# Editing a nanobody against ribosomal protein uL22

The target is large ribosomal subunit protein uL22 from Clavibacter sepedonicus: MVESIARVRHIRVTPQKARRVVDMIRGKQAEEALAILKFAPQGASEPIYKLVASAMANARVKADASNSFLAEQDLYIAKAFVDEGTTLKRFQPRAQGRAFRINKRTSHITVVLATPDEADVATTAKKASK

The starting nanobody, numbered sequentially along its chain: EVQLAESGGGLVEPGGSLRLSCAASGRDVDIKSMGWGRQAPGKQRELVATISLGGRTSYVDSVKGRFTISRDNAKNTVYLQMNSLKPEDTAVYYCNAFYLNADGEFARSWGQGTQVTVSS

Here is the predicted structure of the unmutated complex.
């Protein structure tokens, strides 16, 4: 089994908006998730696309280091979640003479890719005897 | 749980062709992707070809132009057409299936392998 994590922090998207995009891909094949994100119109789609692609690259590196067989189709999004990031506090000048504070929420996004547990036919023959 | 039944391996002369088949079966499963890997003697298993749910194929460079993977979604069967076979293609070929089981969990099954031998 291969498991990989990718995180991005301080994305200038509110947690609510980011969660809408993450919810579209949670539990999908990674390849399917990339296809969904490539054509999704939401602003959070591009950074999440890059995050999933980064996690896939991490999985390939990890599999190579372990001399493990990895097929791209074997990766699925095991976990995907958004944490509230730091609130960016900004002042926006007003023509009426007083600065206005704007609170801009940011997000931290985590994606975990995994291959499923092994259940090959050689293992299946042993399972038949279990 | 999914069971994989591979067939089509054998002995063939260089330049020859073989067609491998792998039928996946199992109750209440949703096959998402299938593929083939191979392991030559004394070497690590390598990916050969994959086919995703949408039909997109990928091949390792050493087989591009010679091998074709295809899928019959109605039968949950994947095929590997191997043309212009070389001695370097000699290996045990393993089918795999990546599927969503009845509990909503992703799982993977591998076949037992089928021997392909390419020699004079």
């Amino acid at each position: 089994m291969v498991e990989s994590i990718a995180r991005v922090r301080h994305i200038r998207v509110t947690p609510q908006k980011a969660r809408r995009v993450v919810d579209m891909i949670r539990g999908k094949q990674a390849e399917e998730a990339l296809a969904i994100l490539k054509f999704a119109p939401q602003g959070a789609s591009e950074p999440i696309y890059k995050l999933v692609a980064s996690a896939m690259a991490n999985a390939r590196v990890k599999a190579d280091a372990s001399n493990s067989f990895l097929a791209e189709q074997d990766l699925y999004i095991a976990k995907a979640f958004v944490d509230e990031g730091t609130t960016l506090k900004r002042f926006q000048p007003r023509a009426q003479g007083r600065a206005f504070r704007i609170n801009k929420r940011t997000s931290h996004i985590t994606v975990v890719l995994a291959t499923p547990d092994e259940a090959d036919v050689a293992t299946t023959a042993k399972k038949a005897s279990k | 749980e999914v069971q994989l039944a591979e067939s089509g391996g054998g002995l063939v002369e260089p330049g020859g062709s073989l067609r491998l088949s792998c039928a996946a079966s199992g109750r209440d499963v949703d096959i998402k992707s299938m593929g083939w890997g191979r392991q030559a003697p004394g070497k690590q298993r390598e990916l050969v070809a994959t086919i995703s749910l949408g039909g997109r194929t990928s091949y390792v460079d050493s087989v591009k132009g010679r091998f074709t993977i295809s899928r019959d979604n109605a039968k949950n069967t994947v095929y590997l057409q191997m043309n212009s076979l070389k001695p370097e293609d000699t290996a045990v070929y393993y089918c795999n299936a990546f599927y969503l089981n009845a509990d909503g969990e992703f799982a993977r099954s591998w076949g037992q392998g089928t021997q392909v031998t390419v020699s004079s």

All structures and outcomes here come from computed predictions, not from measurements of binding.

## Step 1: S52->T, F98->D, R108->H

Do these edits weaken or strengthen the binder's predicted grip?

They weaken it, and the variant cannot be placed reliably. In the starting design, CDR2's S52 only grazes the target, while CDR3's F98 rests against target Q29, Q73, D74 and P116, and R108 forms salt bridges with target D74 and E118. An aspartate at 98 may be repelled by D74, but no edit is isolated. The start remains the parent.

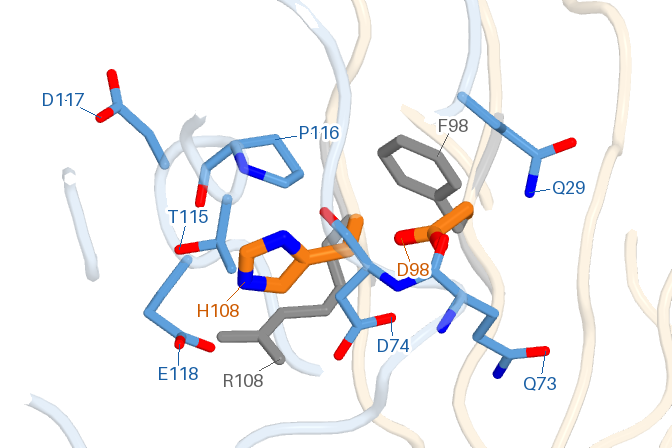
F98->D and R108->H on the parent's pose near target D74 and E118, with old side chains gray, new ones orange and target residues blue. In every panel, a dashed line is a polar contact in that particular model; a bond that most other predictions lack is treated as absent in the text.

## Step 2: S33->Y

If we swap in S33->Y, is the binder predicted to hold on any differently?

Yes, it loses hold. S33, in CDR1, just brushes target Q73, and with tyrosine no dependable pose emerges. The ring may not fit this parent's arrangement, and the edit is dropped.

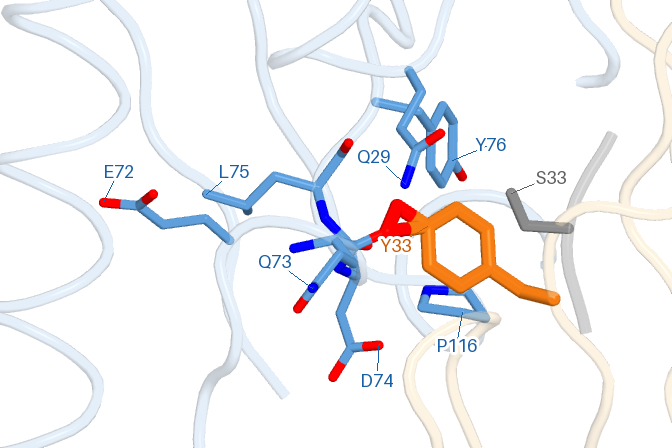
S33->Y near target Q29, Q73 and D74.

## Step 3: S33->G, A107->T, S109->D

What do these edits do to predicted affinity?

They reduce it, leaving the pose uncertain. The original residues lie only lightly against target Q73, P116 and A119, respectively, so lost contacts explain little. The parent stays.

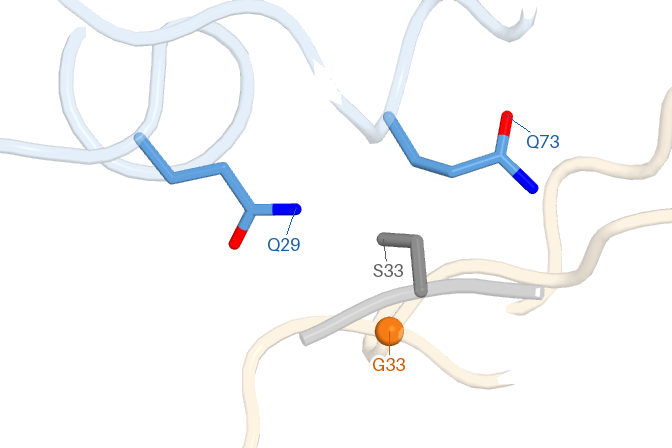
S33->G beside target Q29 and Q73.

## Step 4: N96->H, F106->W

Does this variant outperform the parent in predicted binding?

Yes, and it becomes the parent. Both edits are in CDR3. N96 hardly reaches target F69 and D74, whereas histidine lies against D74 and hydrogen bonds to it. Tryptophan keeps phenylalanine's contacts with target K28, Q29 and Y76 and adds a hydrogen bond to the G27 backbone, which its ring NH makes possible. Elsewhere, binder R108 gains a bond to the target's P116 backbone, and binder K32 leaves target Q29. Either edit could contribute.

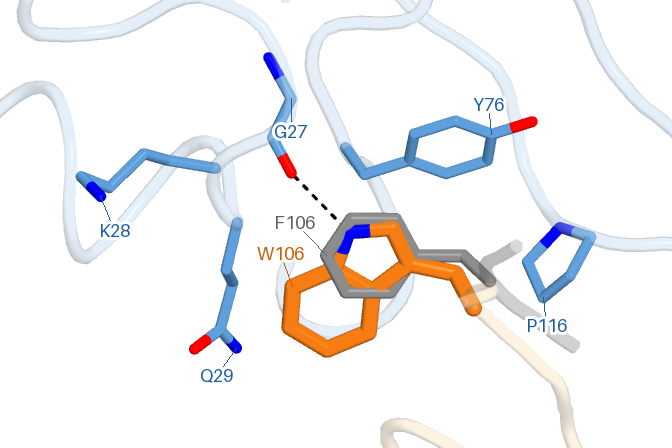
F106->W among target G27, K28, Q29 and Y76.

## Step 5: F98->Y

Is F98->Y predicted to be beneficial, detrimental or neutral?

Strongly detrimental, so F98 stays. Phenylalanine sits among target Q29, Q73, D74 and P116, and adding just a hydroxyl leaves no trustworthy pose. The site probably lacks room or a bonding partner for that group.

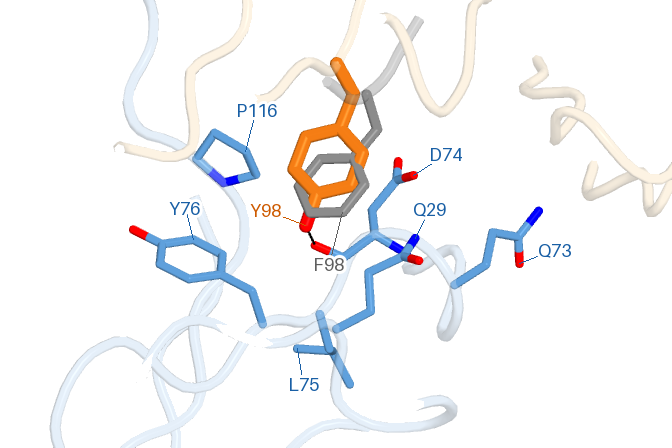
F98->Y among target Q29, Q73, D74 and P116.

## Step 6: S52->M, R56->Q, W106->F

Is the modelled grip weaker or stronger with these edits?

Much weaker, with no settled pose, and the parent stands. There, CDR2's S52 and R56 make backbone hydrogen bonds to target Q73, and R56 pairs with target E31. Glutamine cannot form that salt bridge, nor can phenylalanine make W106's bond to target G27. The blame cannot be divided.

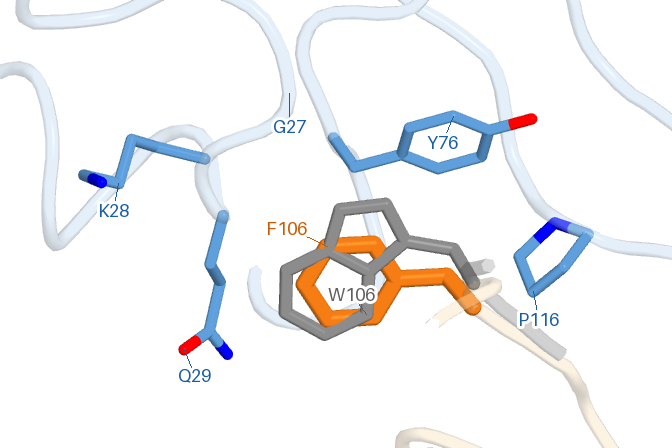
W106->F near target G27, K28, Q29 and Y76.

## Step 7: S33->A, S52->T, R108->G

With these swapped in, does the predicted hold change?

Yes, it falls sharply, and the binder's position becomes unclear. Alanine lacks the hydroxyl with which S33 can bond to target Q29, and glycine gives up R108's salt bridges to target D74 and E118. Threonine adds a branch where S52 meets target Q73. Any of these could matter, and none is kept.

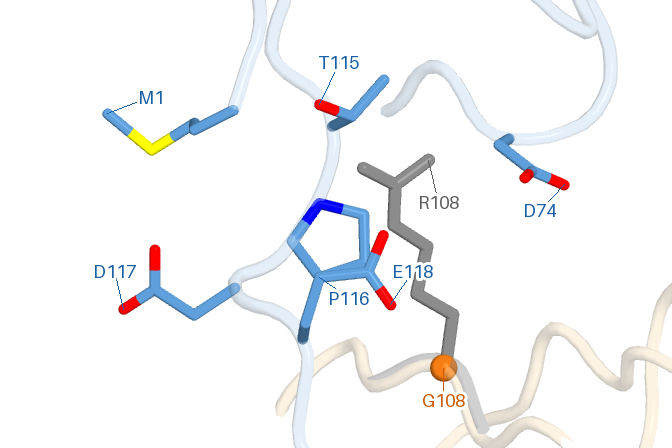
R108->G on the parent's pose, near target D74, P116 and E118.

## Step 8: S33->I, T50->V, F98->M

What happens to computed affinity with these edits?

It drops steeply, and the variant, lacking a reliable pose, is discarded. In the parent, S33 hydrogen bonds to target Q29 and CDR2's T50 to target Q73, which isoleucine and valine side chains cannot do. Methionine also replaces F98's flat ring with a flexible chain, so several causes are plausible.

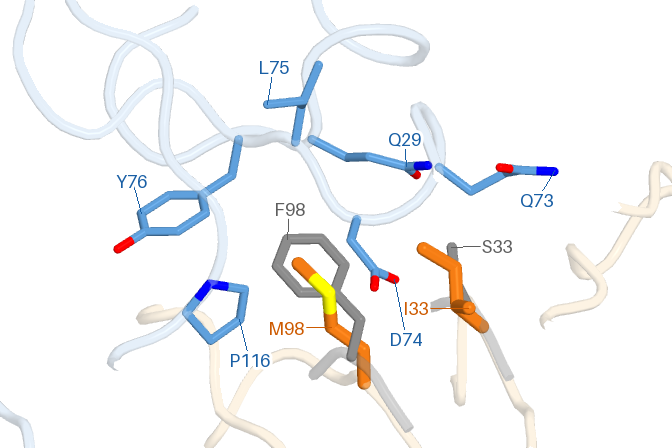
F98->M and S33->I near target Q29, Q73 and D74.

## Step 9: S33->Y

Is S33->Y expected to outperform the parent now that H96 and W106 are present?

No, it underperforms by a wide margin and is set aside. S33 bonds to target Q29 in this parent, and tyrosine again yields no credible pose. These surroundings appear unable to accommodate the ring.

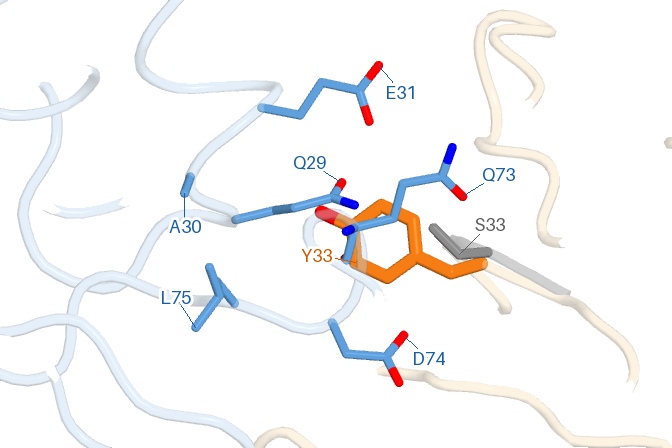
S33->Y on the parent's pose, near target Q29, E31, Q73 and D74.

## Step 10: S33->Y, L53->S, R108->S

Which predicted label fits these edits: beneficial, detrimental or neutral?

Strongly beneficial, and all are carried into the new parent. The pose shifts, and Y33 trades serine's bond to target Q29 for packing against Q73 and a hydrogen bond to D74. S108 loses arginine's salt bridges but hydrogen bonds to target D74 and still touches P116. Position 53, in CDR2, makes no lasting contact either way.

Framework R45 now meets target F69 as binder L47 leaves it, while binder R56 loses target E31 and F98 loses target Q73. Since tyrosine alone fares poorly, it seems to need one or both serines. Perhaps shortening residue 108 lets the binder resettle and opens D74 to Y33.

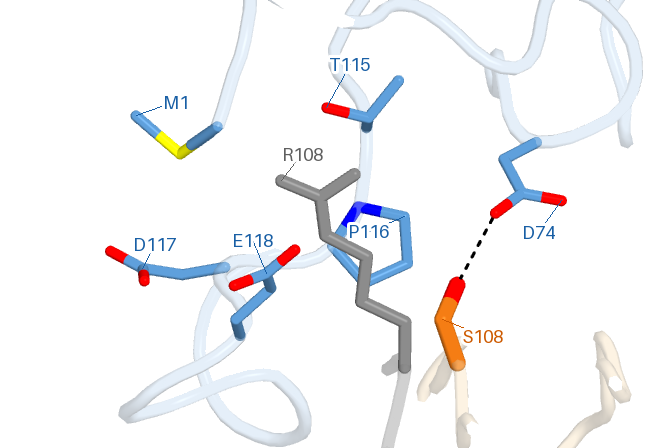
R108->S near target D74, P116 and E118.

## Step 11: W106->F

Does W106->F weaken or strengthen the predicted grip?

It weakens it, so W106 stays. Tryptophan hydrogen bonds to the target's G27 backbone and lies against Q29 and Y76. In a shifted pose, phenylalanine touches target K28 and Y76 but loses G27 and Q29. This isolated edit suggests that the larger ring and its NH help secure the target's loop.

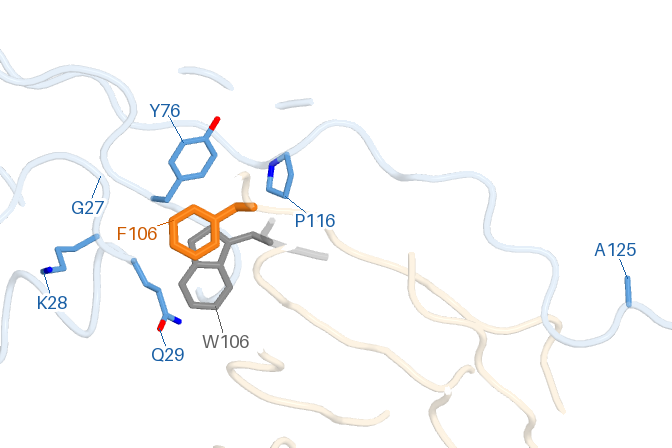
W106->F beside target G27, K28, Q29 and Y76.

## Step 12: E105->Y

If we swap in E105->Y, does the modelled hold differ?

Yes, it loosens, and the parent is unchanged. E105, in CDR3, has no consistent partner, whereas tyrosine reaches T124 near the target's C terminus. The contacts do not explain the decline, but an added contact is evidently no guarantee of improvement.

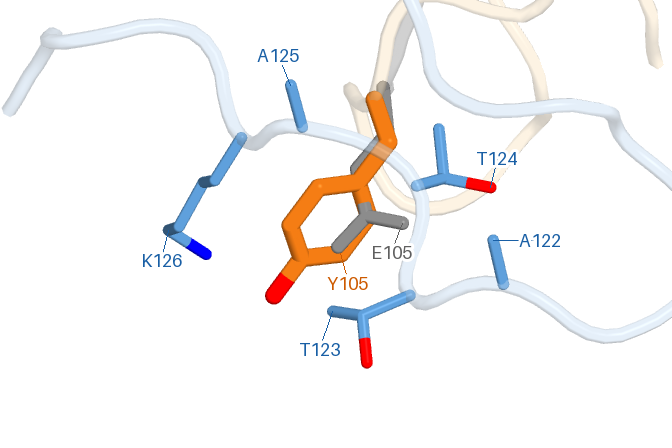
E105->Y near target residues A122 to K126.

## Step 13: T50->L

What does T50->L do to predicted affinity?

It reduces it greatly, leaving no convincing pose, so T50 stays. Threonine both nestles against target Q73 and hydrogen bonds to it. Leucine is bulkier and has no hydroxyl, so it probably spoils both the fit and the bond.

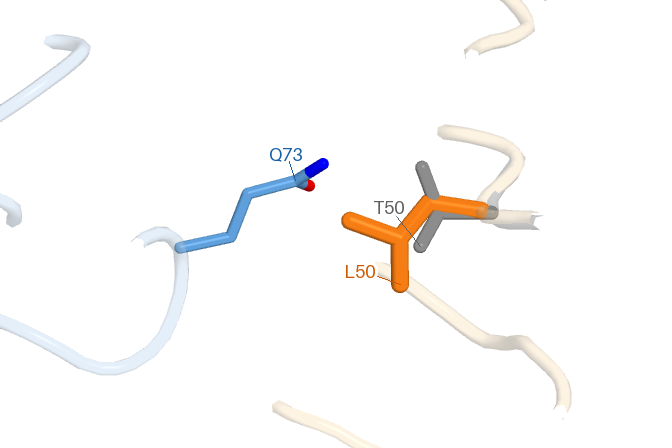
T50->L on the parent's pose, beside target Q73.

## Step 14: F98->Y, W106->S, A107->K

Does this variant outperform the parent in computed binding?

No, it falls far short, cannot be placed with confidence and is dropped. Tyrosine, unfavorable alone in step 5, disturbs F98's seat against target Q29, D74 and P116. Serine removes the W106 ring that spans target G27, Q29 and Y76, and lysine adds length and charge where A107 skims target P116. Their separate effects are unknown.

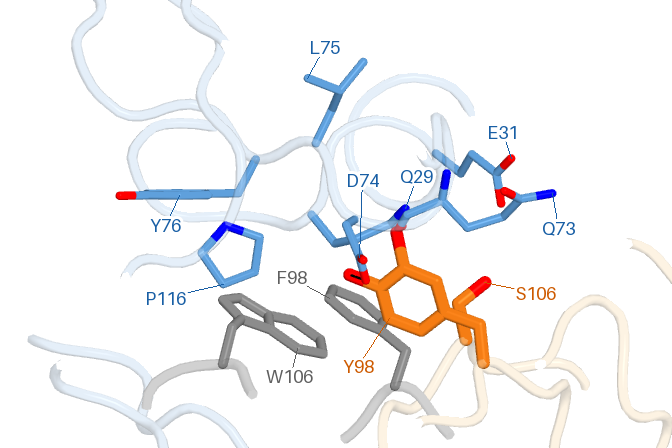
F98->Y and W106->S near target Q29, D74, Y76 and P116.

## Step 15: T50->N, F98->W, E105->L

Are these edits beneficial, detrimental or neutral in the prediction?

Severely detrimental, with the pose unresolved, so none is kept. Asparagine is polar but may not reproduce T50's geometry at target Q73, and tryptophan may overfill F98's place by target Q29, D74 and P116. E105 has no steady contact to lose, though its edit cannot be ruled out.

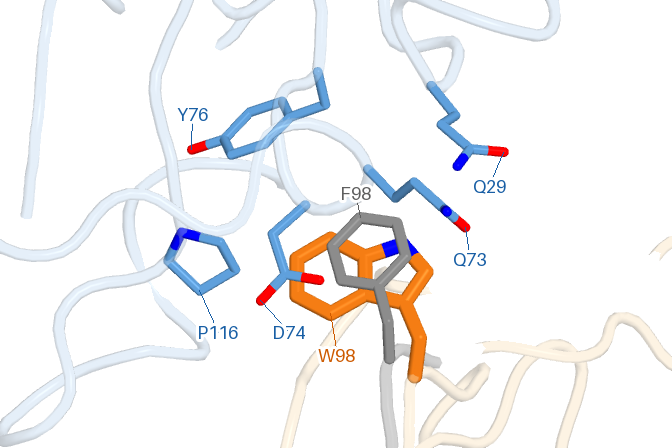
F98->W on the parent's pose, near target Q29, D74 and P116.

## Step 16: R56->N

Is the predicted grip weaker or stronger with R56->N?

Stronger, and this variant becomes the parent. R56 lost its salt bridge to target E31 in step 10, and neither it nor asparagine makes a persistent contact now. The contacts leave the gain unexplained, although an effect on CDR2's shape or the binder's charge is possible.

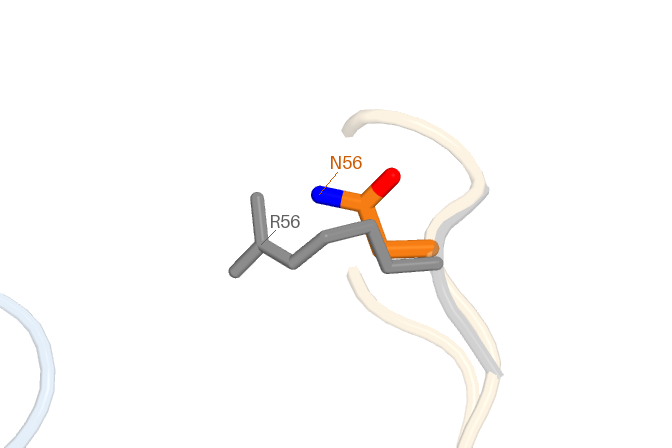
R56->N, with no target residue close enough to be drawn.

## Step 17: K32->R, Y33->K, S108->A

With these swapped in, is the binder expected to hold on differently?

Yes, it holds far less well, and the parent stays. In CDR1, arginine keeps K32's salt bridge to target E32 but loses the contact with Q29. K33 still touches target Q73, but exchanges tyrosine's bond to D74 for a salt bridge with E31. A108 rests against target P116, which serine only grazes in this parent. Framework Q44 loses target F69 as L47 regains it. The new contacts apparently do not make up for the old, though no edit is isolated.

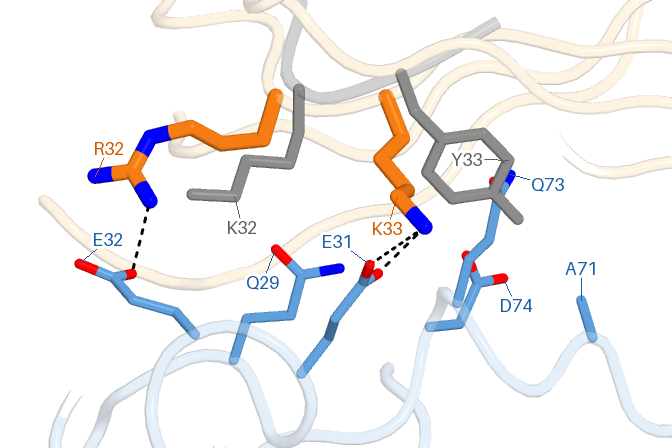
Y33->K and K32->R near target Q29, E31, E32, Q73 and D74.

## Step 18: Y33->S, S108->Y

What do these edits do to modelled affinity?

They reduce it sharply and are not kept. S33 still hydrogen bonds to target D74 but loses tyrosine's packing against Q73. Y108 bonds to target D74 and presses against D74 and P116, far closer than serine's light touch. However, the pose shifts, and framework Q44 and R45 lose target F69, with Q44 also losing its bond to the S68 backbone. Those losses may outweigh the local gains.

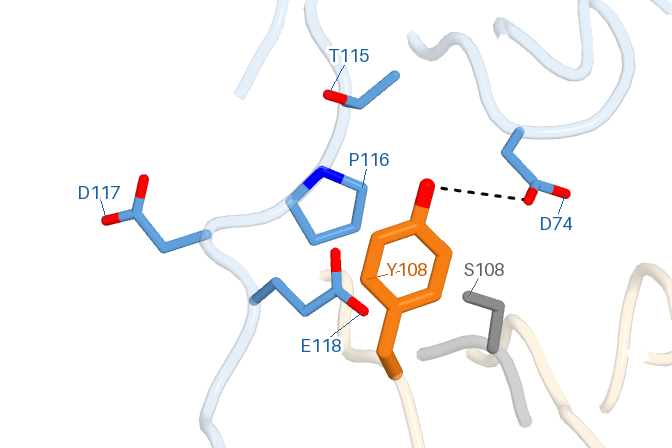
S108->Y near target D74 and P116.

## The resulting design

The best design overall comes from step 16 and carries S33->Y, L53->S, R56->N, N96->H, F106->W and R108->S. It has a confidently modelled interface and is predicted to bind far better than the start.

Its sequence: EVQLAESGGGLVEPGGSLRLSCAASGRDVDIKYMGWGRQAPGKQRELVATISSGGNTSYVDSVKGRFTISRDNAKNTVYLQMNSLKPEDTAVYYCHAFYLNADGEWASSWGQGTQVTVSS

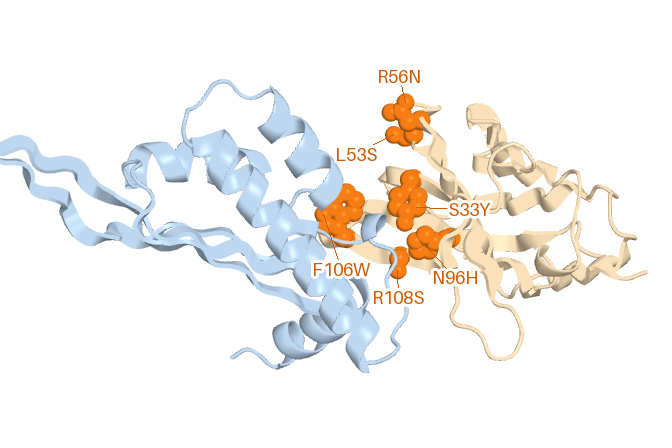
The whole final complex, with the target pale blue, the binder pale orange and side chains that differ from the start as orange spheres.

## What this target wants from a binder

At the target's helical Q73 and D74, the predictions favor side chains that fit closely and hydrogen bond: threonine at binder position 50, histidine at 96 and tyrosine at 33. That tyrosine is favored only alongside serines at 53 and 108. Position 98 does best with phenylalanine against target Q29, D74 and P116, and position 106 with tryptophan, which covers Q29 and Y76 and bonds to the G27 backbone.

Around these, binder K32 pairs with target E32. Framework Q44, R45, L47 and W110 hold the target loop from N67 to A71, chiefly at F69. Asparagine is preferred to arginine at binder position 56, without any steady contact.

The predictions argue against even a hydroxyl added to F98, leucine at 50, a smaller ring at 106 and tyrosine at 105. They also discourage adding a salt bridge or local packing when the framework's contacts with target F69 are disturbed in exchange.